User: The target is thioredoxin from Alphaproteobacteria.

Target sequence: MNDAPDTPDSQATMKMAELRANGLRLAIDCPHCNRFRYISDRRFPDDVTLTRLAKKLTCARCQNPEVHVLAISKDEKTGFWPAERS

Starting nanobody, numbered sequentially: QVQLVESGGGLVQAGGSLRLSCAASGFTGSIYRAHWYRQAPGKEREWVAAIFWDSGNTHYADSVKGRFTISRDNAKNTVYLQMNSLKPEDTAVYYCNVLLVNRVGVLKDYWGQGTQVTVSS

The predicted pose of the binder on its target:
Amino acid sequence: MNDAPDTPDSQATMKMAELRANGLRLAIDCPHCNRFRYISDRRFPDDVTLTRLAKKLTCARCQNPEVHVLAISKDEKTGFWPAERS
Amino acid sequence: QVQLVESGGGLVQAGGSLRLSCAASGFTGSIYRAHWYRQAPGKEREWVAAIFWDSGNTHYADSVKGRFTISRDNAKNTVYLQMNSLKPEDTAVYYCNVLLVNRVGVLKDYWGQGTQVTVSS
């Protein structure tokens, strides 16, 4: 019941430097229109957090400003990343 | 180790109903969102429905809107698909797909083994 697992909020303080160092991919997920896309981390400075990015980005499809910005890991066994949704 | 176990598939006549379940276990993190996909013989796997775990927001493919309902039970870490007004074209293997956040804050997706749904005319 109260074993609250790690949430996207616990990742929210992760910085671009940490994401890059761990080989993770940056993704944007729109809860309004269900669009899930990987985005490039290259243009964001090392000290920018996922929370900061979520405040700056909007959904490209529906313009929703309340998007989730996520750090995604691949499946270690298969090497596949979670699939995008347009 | 993470396990997703689907159940509830079977043979049903057109117009009938089935309820699929997908129970997630073997993790210490949390579910971020869940999906149902399906794959009919000779066709590519297609997305069917999604649910965001915290908000409960749902999304559906056009082909199933009004007939299928995705839901979840937070206490059981289980996602459901209620399928009503079934048609022969709904015949497929149904897969659950879950994005989990582990204890170190990393999101990964996981897939179930699939459950067969067959709708006869």
């Amino acid at each position: 019941m109260n074993d609250a697992p790690d949430t996207p909020d616990s990742q929210a303080t992760m910085k671009m430097a940490e994401l890059r160092a761990n080989g993770l991919r940056l993704a944007i997920d729109c809860p309004h229109c269900n669009r899930f896309r990987y985005i490039s981390d290259r243009r964001f400075p090392d000290d920018v957090t996922l929370t900061r990015l979520a405040k700056k980005l909007t959904c490209a499809r529906c313009q929703n400003p309340e998007v989730h910005v996520l750090a995604i890991s691949k499946d270690e066994k298969t090497g596949f990343w979670p699939a995008e949704r347009s | 180790q993470v396990q997703l176990v689907e159940s509830g598939g079977g043979l049903v006549q057109a117009g009938g109903s089935l309820r699929l379940s997908c129970a997630a276990s073997g993790f210490t993190g949390s579910i971020y969102r869940a999906h149902w996909y399906r794959q009919a013989p000779g066709k590519e796997r297609e997305w069917v429905a999604a649910i965001f775990w915290d908000s409960g927001n749902t999304h559906y493919a056009d082909s199933v809107k009004g007939r299928f309902t995705i839901s979840r039970d937070n206490a059981k870490n289980t996602v459901y698909l209620q399928m009503n007004s079934l048609k022969p074209e709904d015949t497929a293997v149904y897969y659950c797909n879950v994005l989990l956040v582990n204890r170190v804050g990393v999101l990964k997706d996981y897939w179930g083994q699939g459950t067969q749904v067959t709708v006869s005319s």

Every structure and binding outcome here comes from computation rather than experiment.

The binder's V106, in CDR3, rests against target L24 and S73. Would V to I at position 106 hurt binding?

Model: No, it is predicted to help, and this candidate becomes the incumbent. I106 touches the same residues, so its extra carbon may simply fill the space beside target L24 better.

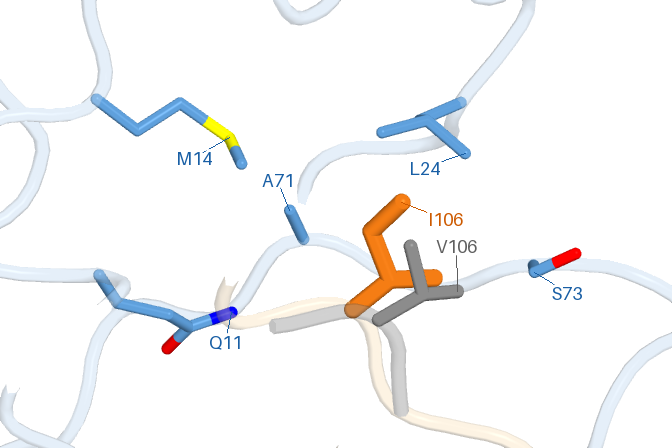
V to I at position 106 near target L24 and S73, with the old side chain gray, the new one orange and target residues blue. These views use one predicted model apiece and draw its polar contacts as dashes; the description keeps to bonds found in a majority of the models.

User: In CDR1, binder R33 forms a salt bridge with target D29. How does R to A at position 33 compare with the incumbent?

Model: It is predicted to bind far more weakly, with no reliable placement on the target. Alanine has neither the reach nor the charge to pair with D29, which probably explains the loss.

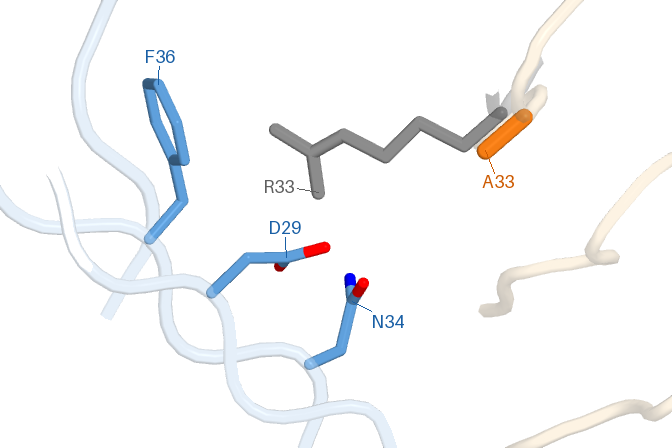
R to A at position 33, with target D29, N34 and F36.

User: Binder D109, in CDR3, lies against target P82. What does D to S at position 109 do to recognition?

Model: Predicted recognition suffers badly, and no dependable binding arrangement emerges. Serine is shorter and uncharged. Either difference could matter, though a contact with proline does little to explain so large a drop.

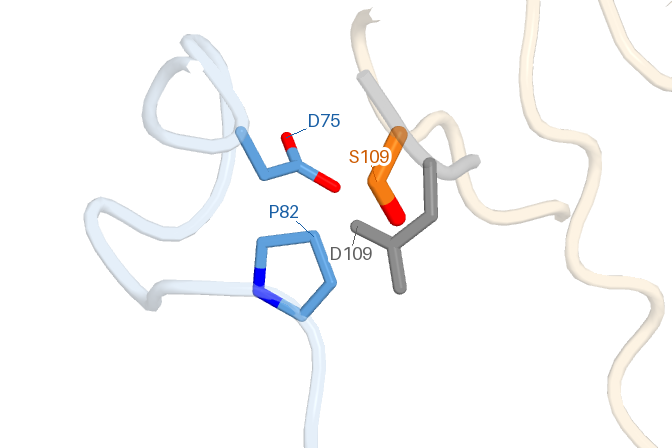
D to S at position 109, with target D75 and P82.

User: Binder Y32, in CDR1, hydrogen-bonds to target D29 and H68 and presses against both, as well as L70. Is it true that Y to V at position 32 leaves binding unaffected?

Model: No, predicted binding drops sharply, and the docking becomes uncertain. Valine lacks both the ring and the hydroxyl, so it probably cannot reproduce those interactions.

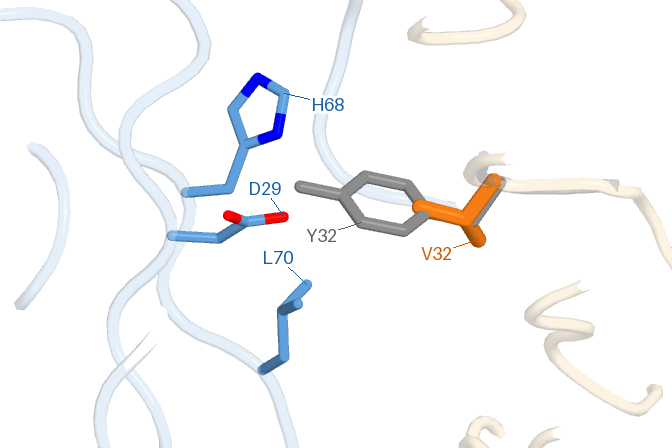
Y to V at position 32, laid onto the incumbent's pose, with target D29, H68 and L70.

User: Take the binder's R33 again, paired with target D29. Does R to L at position 33 retain, exceed or fall short of the incumbent's binding?

Model: It falls far short in the prediction, without a settled pose. Leucine offers more bulk than alanine yet also does poorly, suggesting that this position needs arginine's long reach and positive charge.

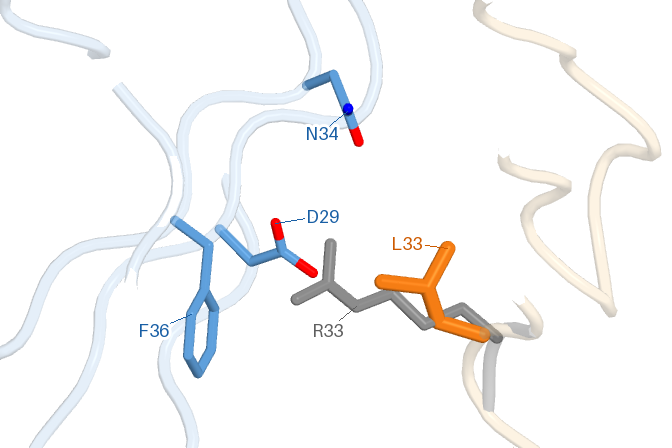
R to L at position 33, laid onto the incumbent's pose, with target D29, N34 and F36.

User: The backbone of binder G105, in CDR3, hydrogen-bonds to target S10 and Q11. Does binding rise after G to V at position 105?

Model: No, it is computed to fall steeply, leaving the binder's position unclear. A branched side chain may crowd the target or disfavor a backbone shape that glycine adopts easily.

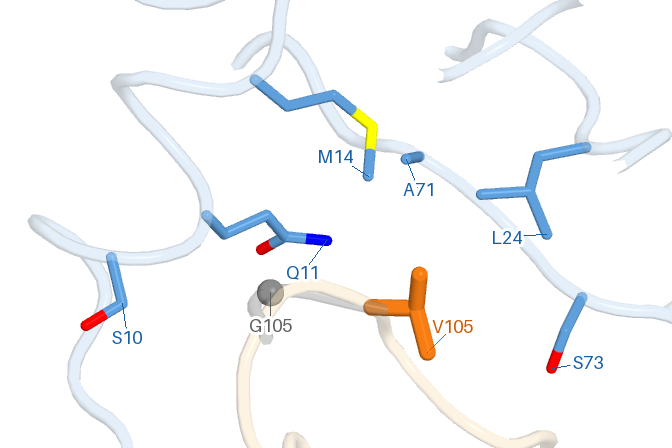
G to V at position 105, with target S10, Q11 and M14.

User: Binder S55, in CDR2, has no lasting contact with the target. Would S to N at position 55 hurt binding?

Model: Yes, it is predicted to hurt, and the resulting complex is uncertain. The contacts do not explain why, although an effect on the loop's shape is possible.

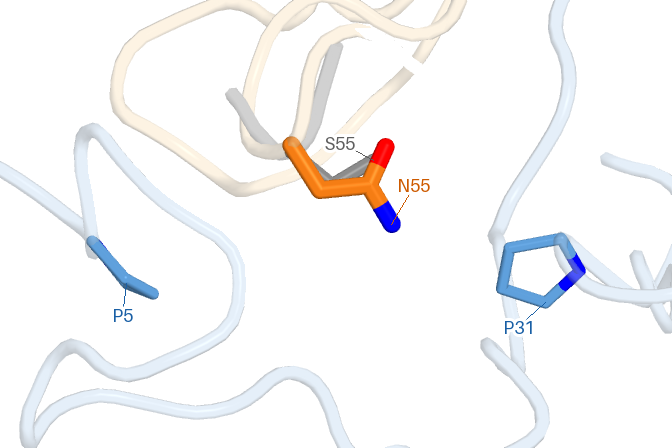
S to N at position 55, with target P5 and P31.

User: Binder Y32 sits against target D29, H68 and L70. How does Y to R at position 32 compare with the incumbent?

Model: Its modelled binding is much weaker, with no trustworthy pose. Arginine could in principle pair with D29, but a flexible, charged chain seems a poor replacement for a flat ring with a hydroxyl at its tip.

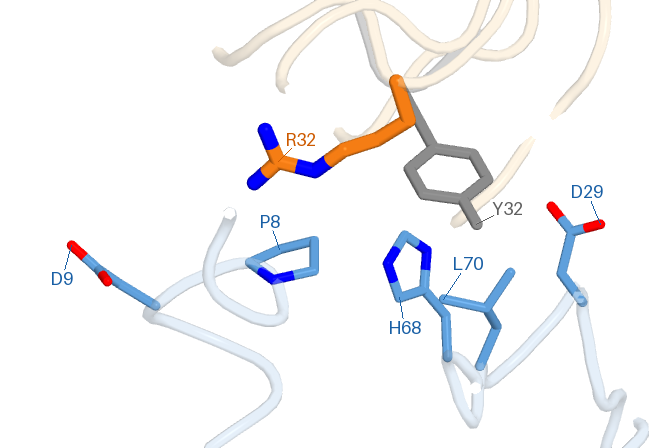
Y to R at position 32, laid onto the incumbent's pose, with target D29, H68 and L70.

User: Binder G105 meets target S10 and Q11 through its backbone. How does G to P at position 105 affect recognition?

Model: Recognition is expected to suffer greatly, and the binder finds no clear position. Proline restricts the backbone and removes its amide hydrogen, so the loop plausibly loses the geometry it needs here.

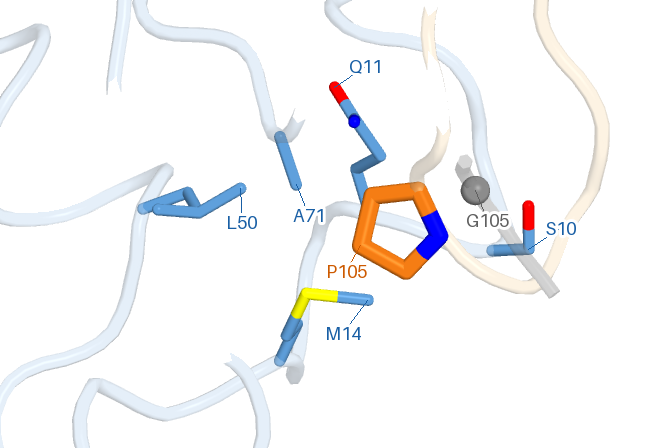
G to P at position 105, laid onto the incumbent's pose, with target S10, Q11 and M14.

User: In CDR2, binder H59 hydrogen-bonds to the backbone of target P31 and touches H32, C33 and N34. Is binding unaffected by H to L at position 59?

Model: No, predicted binding drops, and no convincing complex forms. Leucine's side chain cannot hydrogen-bond, so it likely gives up the link to P31 and suits this fairly polar stretch less well.

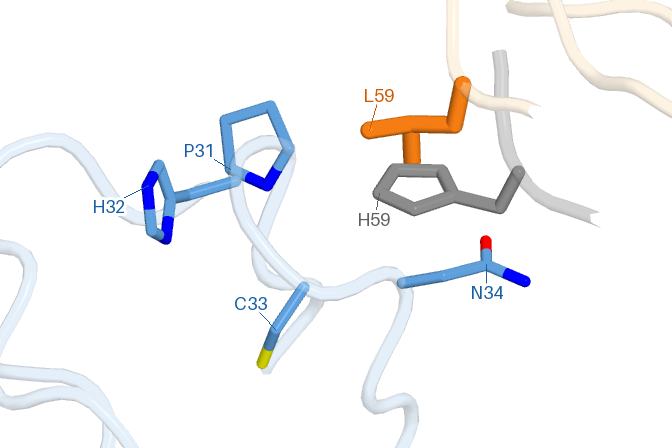
H to L at position 59, with target P31, H32, C33 and N34.

User: The incumbent's I106 contacts target L24 and S73. Does I to Y at position 106 retain, exceed or fall short of its binding?

Model: It is predicted to fall far short, and its placement is unreliable. A site that accepts valine and prefers isoleucine may have too little room for an aromatic ring.

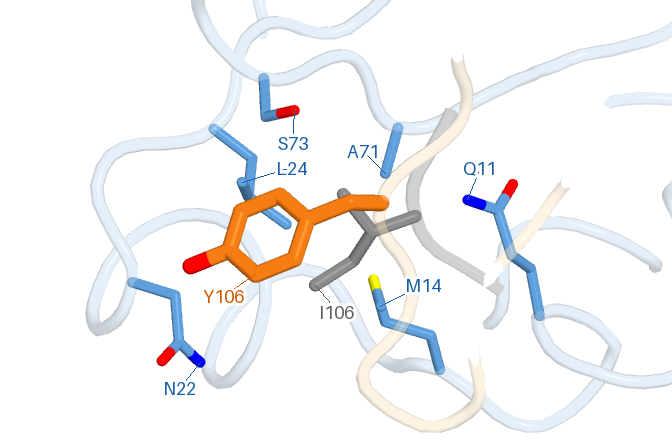
I to Y at position 106, with target M14, L24 and S73.

User: Binder Y32 has its hydrogen bonds to target D29 and H68. Does binding rise after Y to E at position 32?

Model: No, computed binding falls heavily, with no well-defined pose. Glutamate removes the ring and would put a negative charge near D29, probably adding repulsion to the lost packing.

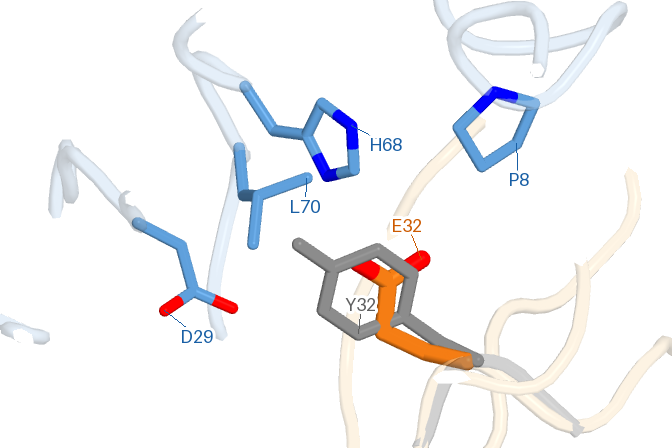
Y to E at position 32, laid onto the incumbent's pose, with target D29, H68 and L70.

User: The ring of binder Y32 lies against target D29, H68 and L70. Would Y to F at position 32 hurt binding?

Model: Yes, it is predicted to hurt severely, again leaving the pose in doubt. Phenylalanine lacks only the hydroxyl, which points to the hydrogen bonds with D29 and H68 as crucial. Arginine and glutamate can hydrogen-bond too, so the ring probably serves to position that hydroxyl precisely.

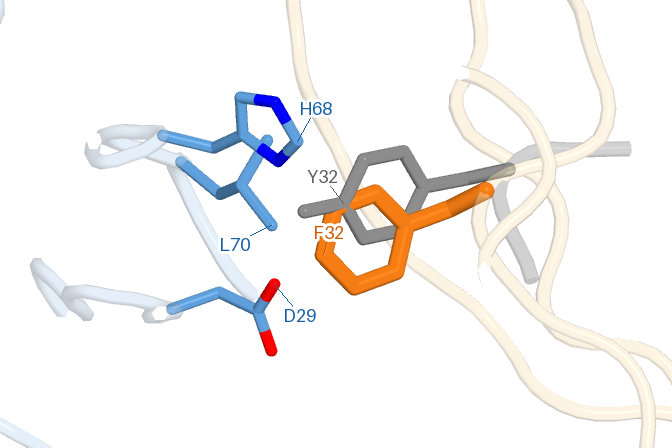
Y to F at position 32, with target D29, H68 and L70.

User: Consider binder G105, with its backbone bonds to target S10 and Q11. How does G to S at position 105 compare with the incumbent?

Model: It is expected to bind far more weakly, and the arrangement is unresolved. Small, polar serine joins valine and proline in faring badly, suggesting that the loop needs glycine's backbone freedom or has no room for a side chain.

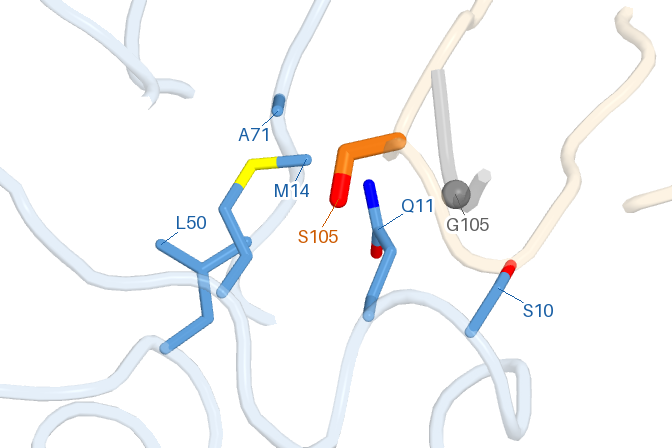
G to S at position 105, laid onto the incumbent's pose, with target S10, Q11 and M14.

User: Binder V101, in CDR3, touches target P8. What does V to K at position 101 do to recognition?

Model: Predicted recognition improves greatly, making this candidate the incumbent. K101 lies against target Q11 instead, and binder I106 gains contact with target M14. Meanwhile, binder G105 loses its hydrogen bond to Q11, and binder L107 leaves target I72.

The long, polar lysine may suit the neighborhood of Q11 and let CDR3 settle differently, though no new salt bridge accounts for the gain. The result also suggests that glycine's value at 105 goes beyond its bond to Q11.

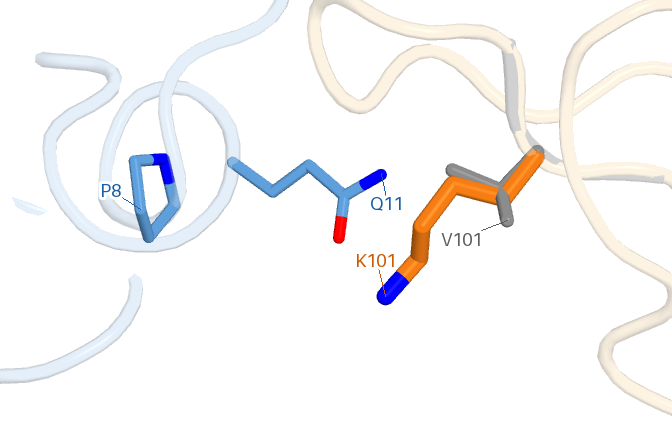
V to K at position 101, with target P8 and Q11.

User: Binder D109 still rests on target P82. Is it true that D to E at position 109 leaves binding unaffected?

Model: No, predicted binding rises, and this substitution is kept too. E109 maintains the contact with P82. Elsewhere, binder R33 loses a hydrogen bond to target N34, while binder F52 and L99 lose contact with target H68 and P82, respectively.

These contacts do not readily explain the gain. With serine far worse and glutamate better than aspartate, the position seems to favor length, negative charge or both.

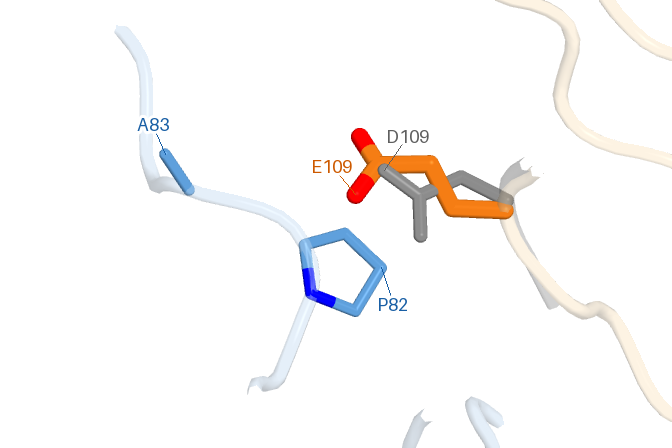
D to E at position 109, with target P82 and A83.

User: Which design comes out best overall?

Model: The best carries V to I at position 106, V to K at position 101 and D to E at position 109, all in CDR3. It is predicted to bind far better than the starting nanobody, with a confidently modelled interface.

Final sequence: QVQLVESGGGLVQAGGSLRLSCAASGFTGSIYRAHWYRQAPGKEREWVAAIFWDSGNTHYADSVKGRFTISRDNAKNTVYLQMNSLKPEDTAVYYCNVLLKNRVGILKEYWGQGTQVTVSS

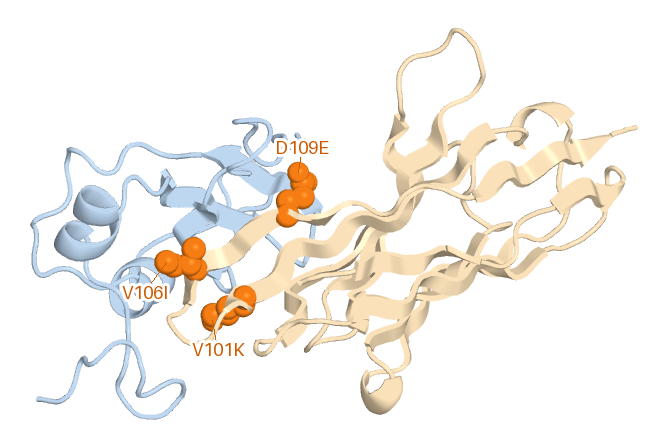
The whole final complex, with the target pale blue, the binder pale orange and the side chains that differ from the start as orange spheres.

User: What does this target want from a binder?

Model: The predictions favor a precise polar grip around target D29: tyrosine at binder position 32, hydrogen-bonding to D29 and H68, and arginine at 33 for the salt bridge. In CDR2, they prefer histidine at 59, bonded to the backbone of target P31, and serine over asparagine at 55.

In CDR3, they favor lysine over valine at 101, glycine at 105, a medium-sized hydrophobic isoleucine at 106 against target M14 and L24, and glutamate at 109 beside target P82. The final model also has binder L107 pairing backbone to backbone with target A71 and S73, F52 against target D29 and P31, and H35 and W47 meeting target R85, though no candidate tests those positions.

The predictions argue against removing the hydroxyl at 32, losing the charge at 33 or 109, placing leucine at 59, adding a side chain at 105 or putting a bulky ring at 106.